# Designing a minibinder against a DUF1877 family protein

The target, a DUF1877 family protein from Sinimarinibacterium: MIGYDFRLHAGRSMLQGVEYVELQAGAFAQQYWKDDSRYVQASAFALIDRPLREASDYEDVHSTVTLAGEAVKRCCDAWRAAARRIEAGEVLTAVRALGVAHLPLIDGEIGLQAPQVIALLDGLADYFEQAAQTKSACTVVGL

The starting design, a 64-residue minibinder: ESRFALFLKYIRALSKNFEEAKKSGKFDEELFIEIYKKEVGDSSEDSEKILKKQIERLKEFFNQ

The predicted pose of the binder on its target:
Amino acid sequence: MIGYDFRLHAGRSMLQGVEYVELQAGAFAQQYWKDDSRYVQASAFALIDRPLREASDYEDVHSTVTLAGEAVKRCCDAWRAAARRIEAGEVLTAVRALGVAHLPLIDGEIGLQAPQVIALLDGLADYFEQAAQTKSACTVVGL
Amino acid sequence: ESRFALFLKYIRALSKNFEEAKKSGKFDEELFIEIYKKEVGDSSEDSEKILKKQIERLKEFFNQ
Repeated sequence: MIGYDFRLHAGRSMLQGVEYVELQAGAFAQQYWKDDSRYVQASAFALIDRPLREASDYEDVHSTVTLAGEAVKRCCDAWRAAARRIEAGEVLTAVRALGVAHLPLIDGEIGLQAPQVIALLDGLADYFEQAAQTKSACTVVGL
Repeated sequence: ESRFALFLKYIRALSKNFEEAKKSGKFDEELFIEIYKKEVGDSSEDSEKILKKQIERLKEFFNQ
């Protein structure tokens, strides 16, 4: 299935629509579609957002939250740990760590696109850490 | 109706609007509101707040 785009997009010009969560370094810039933002398809992000929901006030793809300090570390550690589980073939364990029940066949989707999901999880962690180091925070701007 | 099912309706509305805006070369706010109401079908205060935010996002995306 190609319904989920697990890529971490580095520019708005490459987007195939507007249904993307936007990641901004620092506090929310009070504008959308920034040049230095990163983007993840909202439906794909919903499959991997549990670490964010556990580290912040994030509830769903409509939330906008800013993370700093230890919250960034917890979120990044969780995404990286899930990526290592997928690499090891432990997809079901990773799915539990990444998302919640009620998403049908989620382990099948992640398994089919394992390399892309692994790259996304590591890329998110890298971006969050770099944002925290350079701008003290990372902001997730929901739909 | 589950939150996931409602979420998919929001995504479908955004996707349909993007295809229309791509064809015409501009964002038509009135058309988007029509698409959103048809696809989502929810008139709650939360849904109206989401709609207003998406209009702002789409205007900025299409530079309007």

The site is mostly loops. It includes the target's stretch from Arg12 to Tyr20, the aromatic pair Tyr32 and Trp33, Glu59 to His62, and Gly142 and Leu143 at the end of the chain shown. The binder meets it with helices 1 and 3. Nothing here is measured in the laboratory: all structures and binding effects are computed predictions.

## Helix 3 and its neighbours on helix 1

Q: What does E56L+R57L do to the starting design?

A: Computed binding goes down sharply. In the starting design, Glu56 rests against the target's Tyr32. Arg57 hydrogen-bonds to the target backbone at Val18 and Tyr20 and lies against Tyr32, Trp33 and Leu143. A leucine side chain cannot make such bonds, a plausible cause, but the mutant has no reliable placement to inspect.

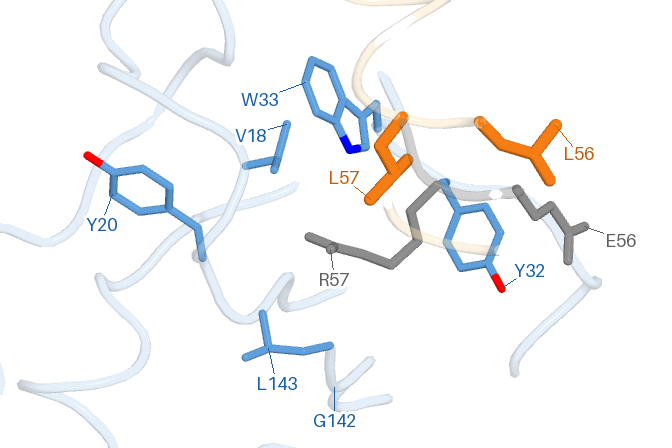
E56L+R57L near the target's Val18, Tyr20, Tyr32 and Trp33, with old side chains gray, new ones orange and target residues blue. Throughout, dashed lines are the polar contacts of just the one model drawn; the text counts only contacts that most of the models share.

Q: And I50P+K53L, earlier in the same helix?

A: Again computed binding falls a long way. Pro50 touches the target's His62, as Ile50 does. Lys53, however, hydrogen-bonds to the target backbone at His62, Gly142 and Leu143, whereas Leu53 only grazes Tyr32. The binder's Leu14 also loses the target's Val18, and Arg57 loses Leu143. Proline, lacking a backbone NH, may disturb the helix too.

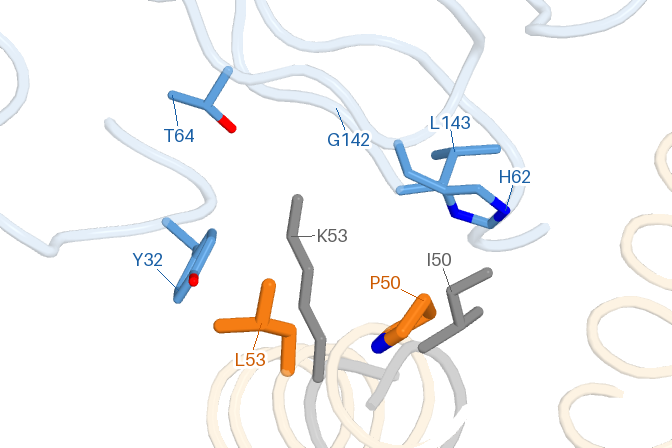
I50P+K53L with the target's Tyr32, His62, Gly142 and Leu143.

Q: How does E56L+R57S fare?

A: The drop in computed binding is steep, and the model cannot settle on a complex. Serine is polar, but probably too short to reach the target backbone or cover Tyr32 and Trp33 as arginine does. Glu56 changes too, so the blame is not isolated.

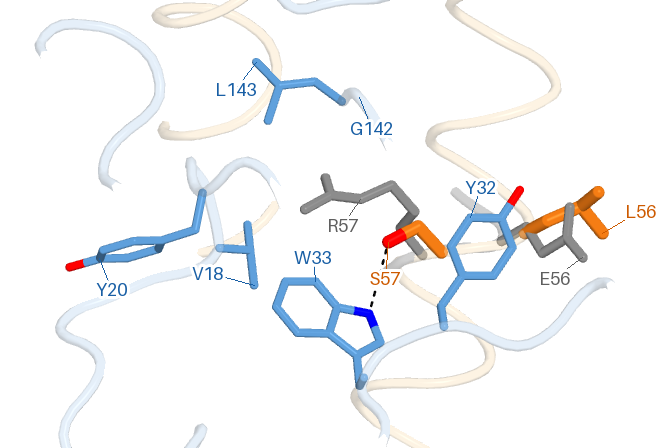
E56L+R57S with the target's Val18, Tyr20, Tyr32 and Trp33.

Q: What follows from F4L+L14A+R57A+E60Y?

A: Computed binding goes far down, with no dependable bound structure. In the starting design, Phe4 touches the target's Leu103, Leu14 covers Val18 and Glu19, and Glu60 lies against Tyr32 and bonds to its backbone. The alanines strip side-chain surface from both helices, though any of the substitutions could contribute.

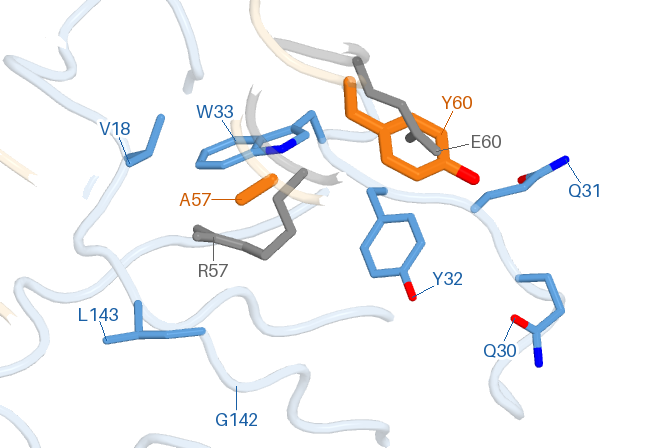
R57A and E60Y with the target's Val18, Tyr32 and Trp33.

Q: What about E56Y+R57M?

A: This mutant takes computed binding down heavily, and its position on the target is uncertain. Methionine is long and flexible like arginine, but lacks its charged, hydrogen-donating tip. Length alone may not suffice, although the bulkier Tyr56 beside the target's Tyr32 complicates that reading.

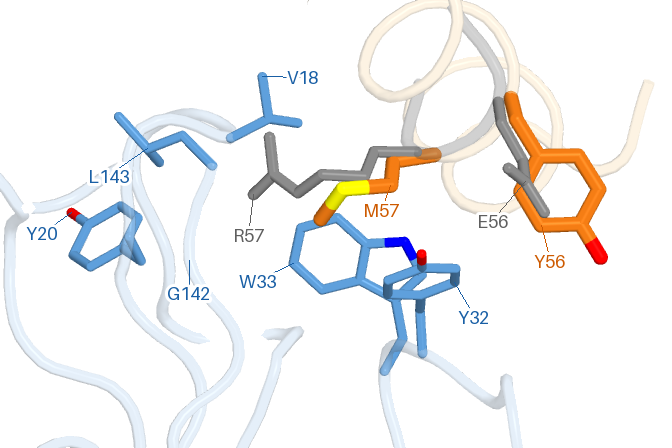
E56Y+R57M with the target's Val18, Tyr20, Tyr32 and Trp33.

Q: What happens with F7Y+Y10H+L14M+F61H?

A: There is a large fall in computed binding, and no trustworthy pose. The original Phe7 sits against the target's Ala42, Ser43 and Val61, Tyr10 against His62, and Phe61 against Arg12, Val18 and Trp33. More polar rings at 7 and 61 may suit these partly greasy patches less well. Evidently, keeping Arg57 does not guarantee the predicted interface.

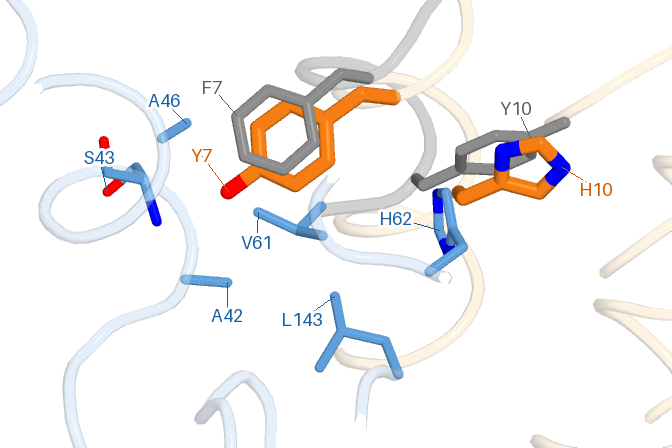
F7Y and Y10H with the target's Ala42, Ser43, Val61 and His62.

Q: What does K53L do by itself?

A: Computed binding goes down. Leu53 again just brushes the target's Tyr32, giving up lysine's backbone hydrogen bonds and its contact with Leu143. Lysine's amino group suits exposed backbone oxygens, to which leucine offers nothing. The loss is smaller than with I50P+K53L, suggesting that the proline adds a cost of its own.

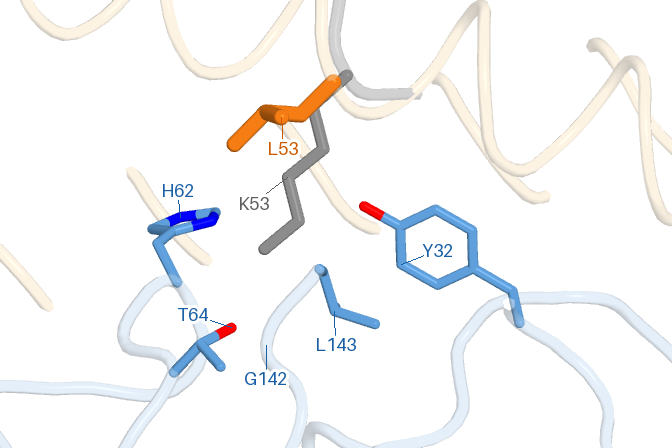
K53L with the target's Tyr32, His62, Gly142 and Leu143.

Q: Where does R3Y+F7Q+I11F+R57N lead?

A: It sends computed binding sharply down, and no convincing complex emerges. Tyrosine lacks the charge for Arg3's salt bridge with the target's Asp60, glutamine replaces Phe7's hydrophobic ring, and phenylalanine adds bulk where Ile11 meets the target's Glu19. Asparagine can donate hydrogen bonds, but has little of arginine's reach. These possible causes cannot be separated.

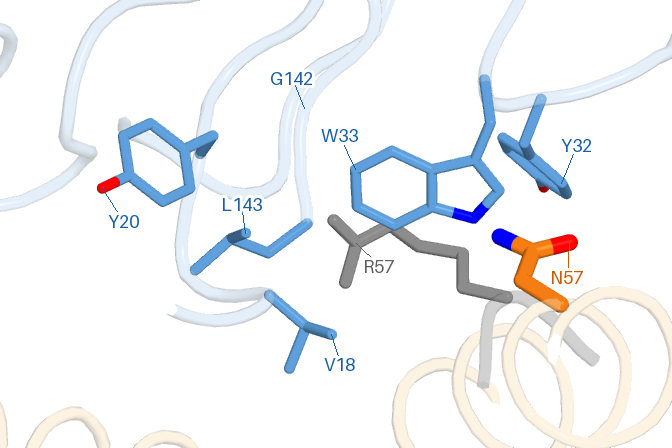
R57N overlaid on the earlier design's pose, with the target's Val18, Tyr20, Tyr32 and Trp33.

Q: How about F7Y+L14F+R57Q+F61W?

A: Down goes computed binding, by a wide margin, with the placement unresolved. Positions 7, 14 and 61 all grow and might crowd the target, especially at Val18, which both Leu14 and Phe61 touch. Glutamine also leaves position 57 shorter and uncharged.

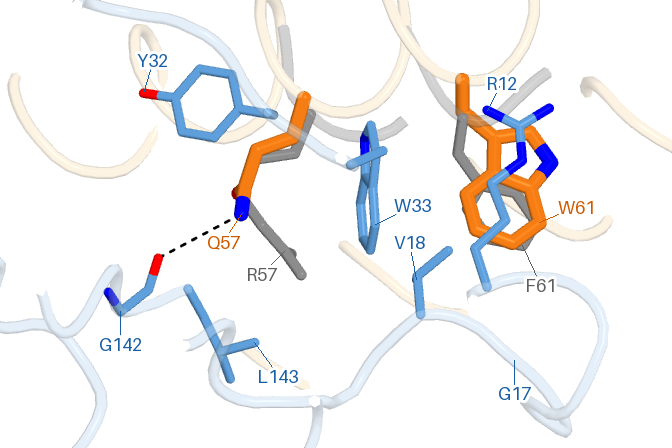
R57Q and F61W with the target's Arg12, Val18, Tyr32 and Trp33.

## Position 57 beside the target's Tyr32 and Trp33

Q: What is the effect of R57F alone?

A: Computed binding drops steeply, leaving no credible pose. This substitution shows that changing Arg57 is enough for a large predicted loss. Phenylalanine could in principle stack with the target's aromatic rings, but it cannot supply the hydrogen bonds to Val18 and Tyr20.

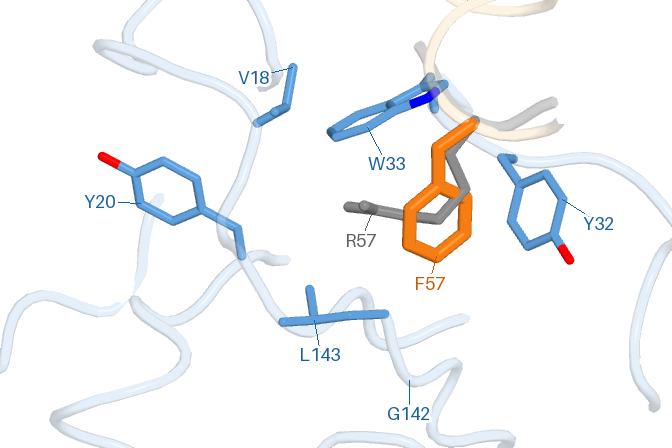
R57F with the target's Val18, Tyr20, Tyr32 and Trp33.

Q: And R57H?

A: Here too computed binding goes far down, and the binder finds no definite seat. Histidine can donate a hydrogen bond, but it is short and mostly neutral. The position seems to need reach and positive charge together, which would also suit the faces of the target's aromatic rings.

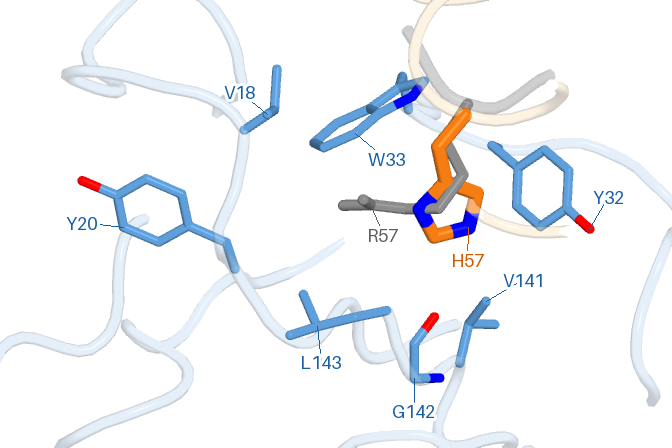
R57H with the target's Val18, Tyr20, Tyr32 and Trp33.

## Along the target's Arg12 to Tyr20 stretch

Q: What comes of I11L+F18Y+E30K+E60V?

A: Computed binding goes up, and this mutant becomes the best design so far. Leu11 keeps Ile11's contact with the target's Glu19. Tyr18 retains Gly17 and Val18 but not Gln16, and position 30, on helix 2, has no lasting target contact either way. Val60 trades Glu60's hold on the target's Tyr32 for nonpolar contact with Trp33, while Arg57 lets go of Leu143. The exchange at 60 may help, but no substitution can claim the gain alone.

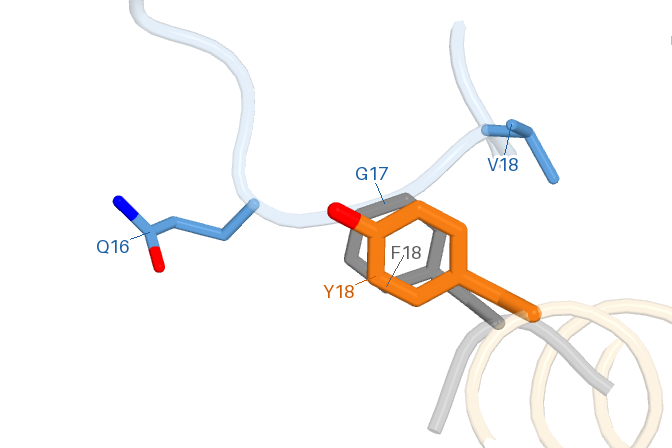
F18Y with the target's Gln16, Gly17 and Val18.

Q: On that new background, what does K38E+R57K do?

A: It brings computed binding down. Lys57 stays against the target's Tyr32 and Trp33, but hydrogen-bonds to the backbone of Gly142 in place of Val18. A long, positive side chain thus seems to preserve the pose, with arginine's broad tip perhaps fitting better. Position 38 makes no steady target contact, though its charge reversal could still matter.

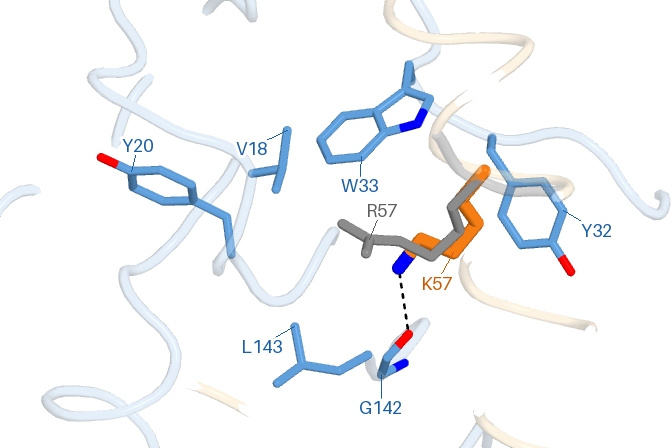
R57K with the target's Val18, Tyr32, Trp33 and Gly142.

Q: What about N17T, on helix 1?

A: Computed binding rises, so Thr17 joins the best design so far. Neither asparagine nor threonine keeps a contact with the target here. A hydrogen bond appears far along the chain, between the binder's Asn63 and the target's Arg12. A subtle shift in the binder is possible, but the local contacts do not explain the gain.

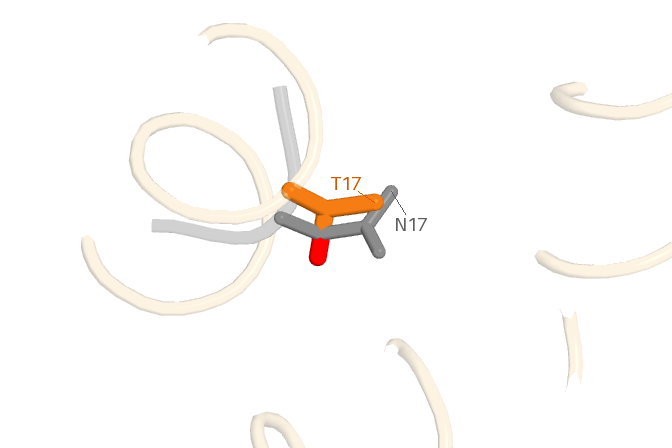
N17T, with no target residue near enough to be drawn.

Q: How does L14H+F61T turn out?

A: Computed binding goes down severely, and the model gives no firm complex. In the best design so far, Leu14 touches the target's Val18, Glu19 and Leu143, and Phe61 touches Arg12, Val18 and Trp33. A polar ring and a small polar side chain probably remove much of the hydrophobic cover around Val18.

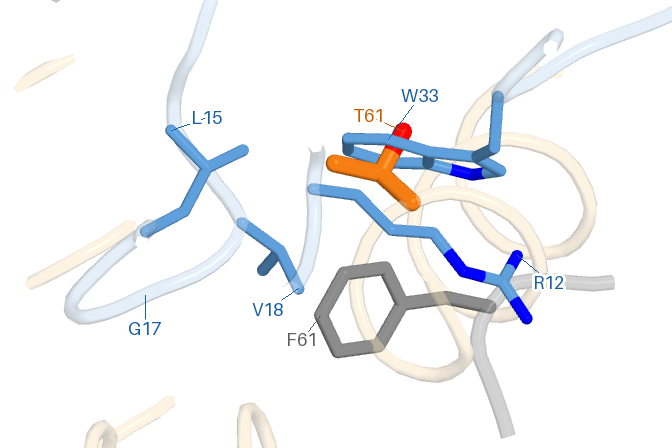
F61T overlaid on the earlier design's pose, with the target's Arg12, Val18 and Trp33.

## Around the target's His62 and Val18

Q: What does Y10T+L58F bring?

A: Up goes computed binding, and both substitutions are carried forward. Thr10 still meets the target's His62, and Phe58 still meets Val18. Elsewhere, the binder's Phe7 gains His62 and Leu143, and Ser15 gains a backbone hydrogen bond with Glu19. The binder's Tyr18 loses Val18, and Gln54 loses its bond to Leu143. Perhaps a smaller residue at 10 and a larger one at 58 let the helices settle better; their shares are unknown.

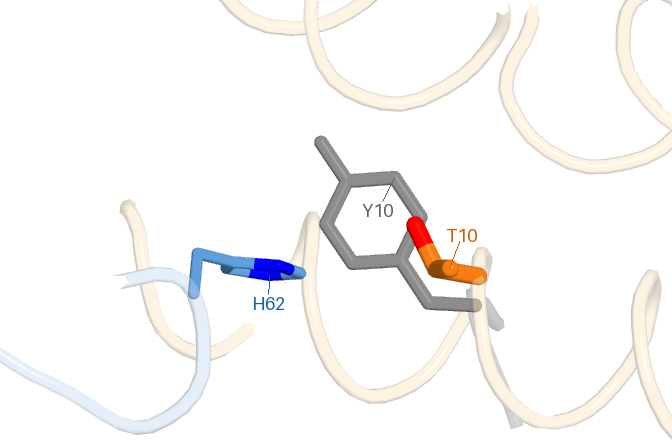
Y10T with the target's His62.

Q: Starting from there, what of R3K+F7W+F61Y+N63S?

A: The result is a fall in computed binding. Lys3 pairs with the target's Glu59 instead of Asp60. Trp7 keeps Val61 and picks up Ser43, but loses Ala42, His62 and Leu143. Both Tyr61 and Ser63 lose the target's Arg12. The binder's Gln54 regains its bond to Leu143, apparently too little to compensate.

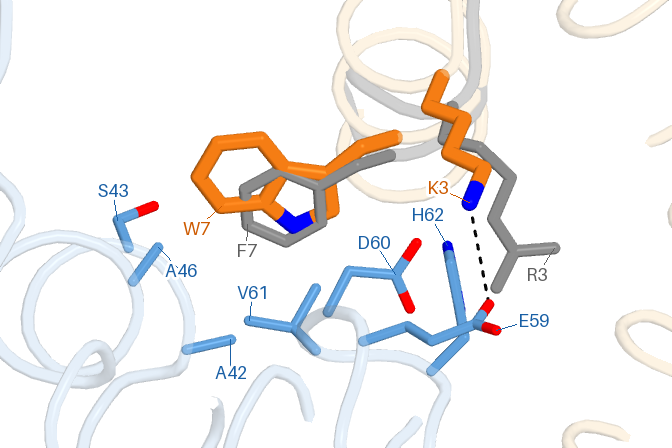
R3K and F7W with the target's Ala42, Ser43, Glu59, Asp60, Val61 and His62.

Q: What does F58W do?

A: Computed binding goes down a long way. Trp58 touches the target's Val18 just as Phe58 does, but the binder's Leu14 loses Leu143. The larger ring may push its neighbours out of place, though so small a change in contacts hardly accounts for the size of the drop.

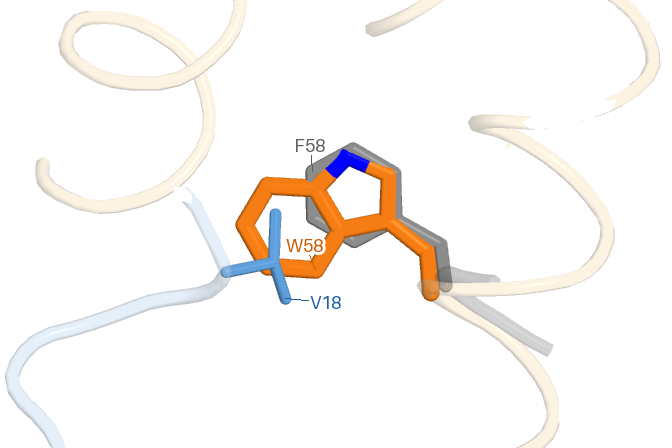
F58W with the target's Val18.

## What this target wants from a binder

The best design overall carries Y10T+I11L+N17T+F18Y+E30K+L58F+E60V. Its computed binding is far above the starting design's, and its interface is predicted with confidence.

Its sequence: ESRFALFLKTLRALSKTYEEAKKSGKFDEKLFIEIYKKEVGDSSEDSEKILKKQIERFKVFFNQ

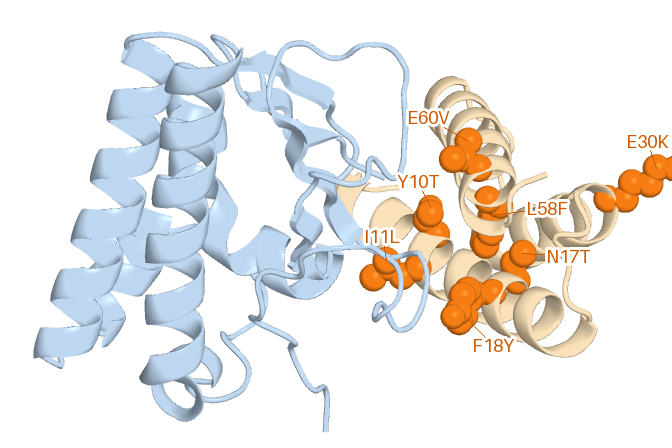
The whole final complex, with the target pale blue, the binder pale orange and side chains that differ from the start as orange spheres.

The predictions favor long, positive side chains on helix 3 that reach the target's exposed backbone. The binder's Arg57 bonds to Val18 and Tyr20 while lying against Tyr32 and Trp33, and its Lys53 bonds to Gly142 and Leu143, as well as to Thr64. Every mutant that replaces either one lowers computed binding.

Around them, the predictions favor hydrophobic side chains of fitted size: the binder's Leu14, Phe58 and Phe61 around the target's Val18, and Phe7 against Val61, His62 and Leu143. At the edges, the binder's Arg3 pairs with Asp60 and its Asn63 with Arg12. Thr17 helps without a steady contact, while Thr10, Leu11, Tyr18, Lys30, Phe58 and Val60 enter only as parts of favorable combinations.

The clearest things to avoid, on these predictions, are an aromatic or uncharged residue at 57, leucine at 53 and tryptophan at 58. Proline at 50 and small or polar residues at 14 and 61 also look unfavorable, though that evidence comes only from combined substitutions.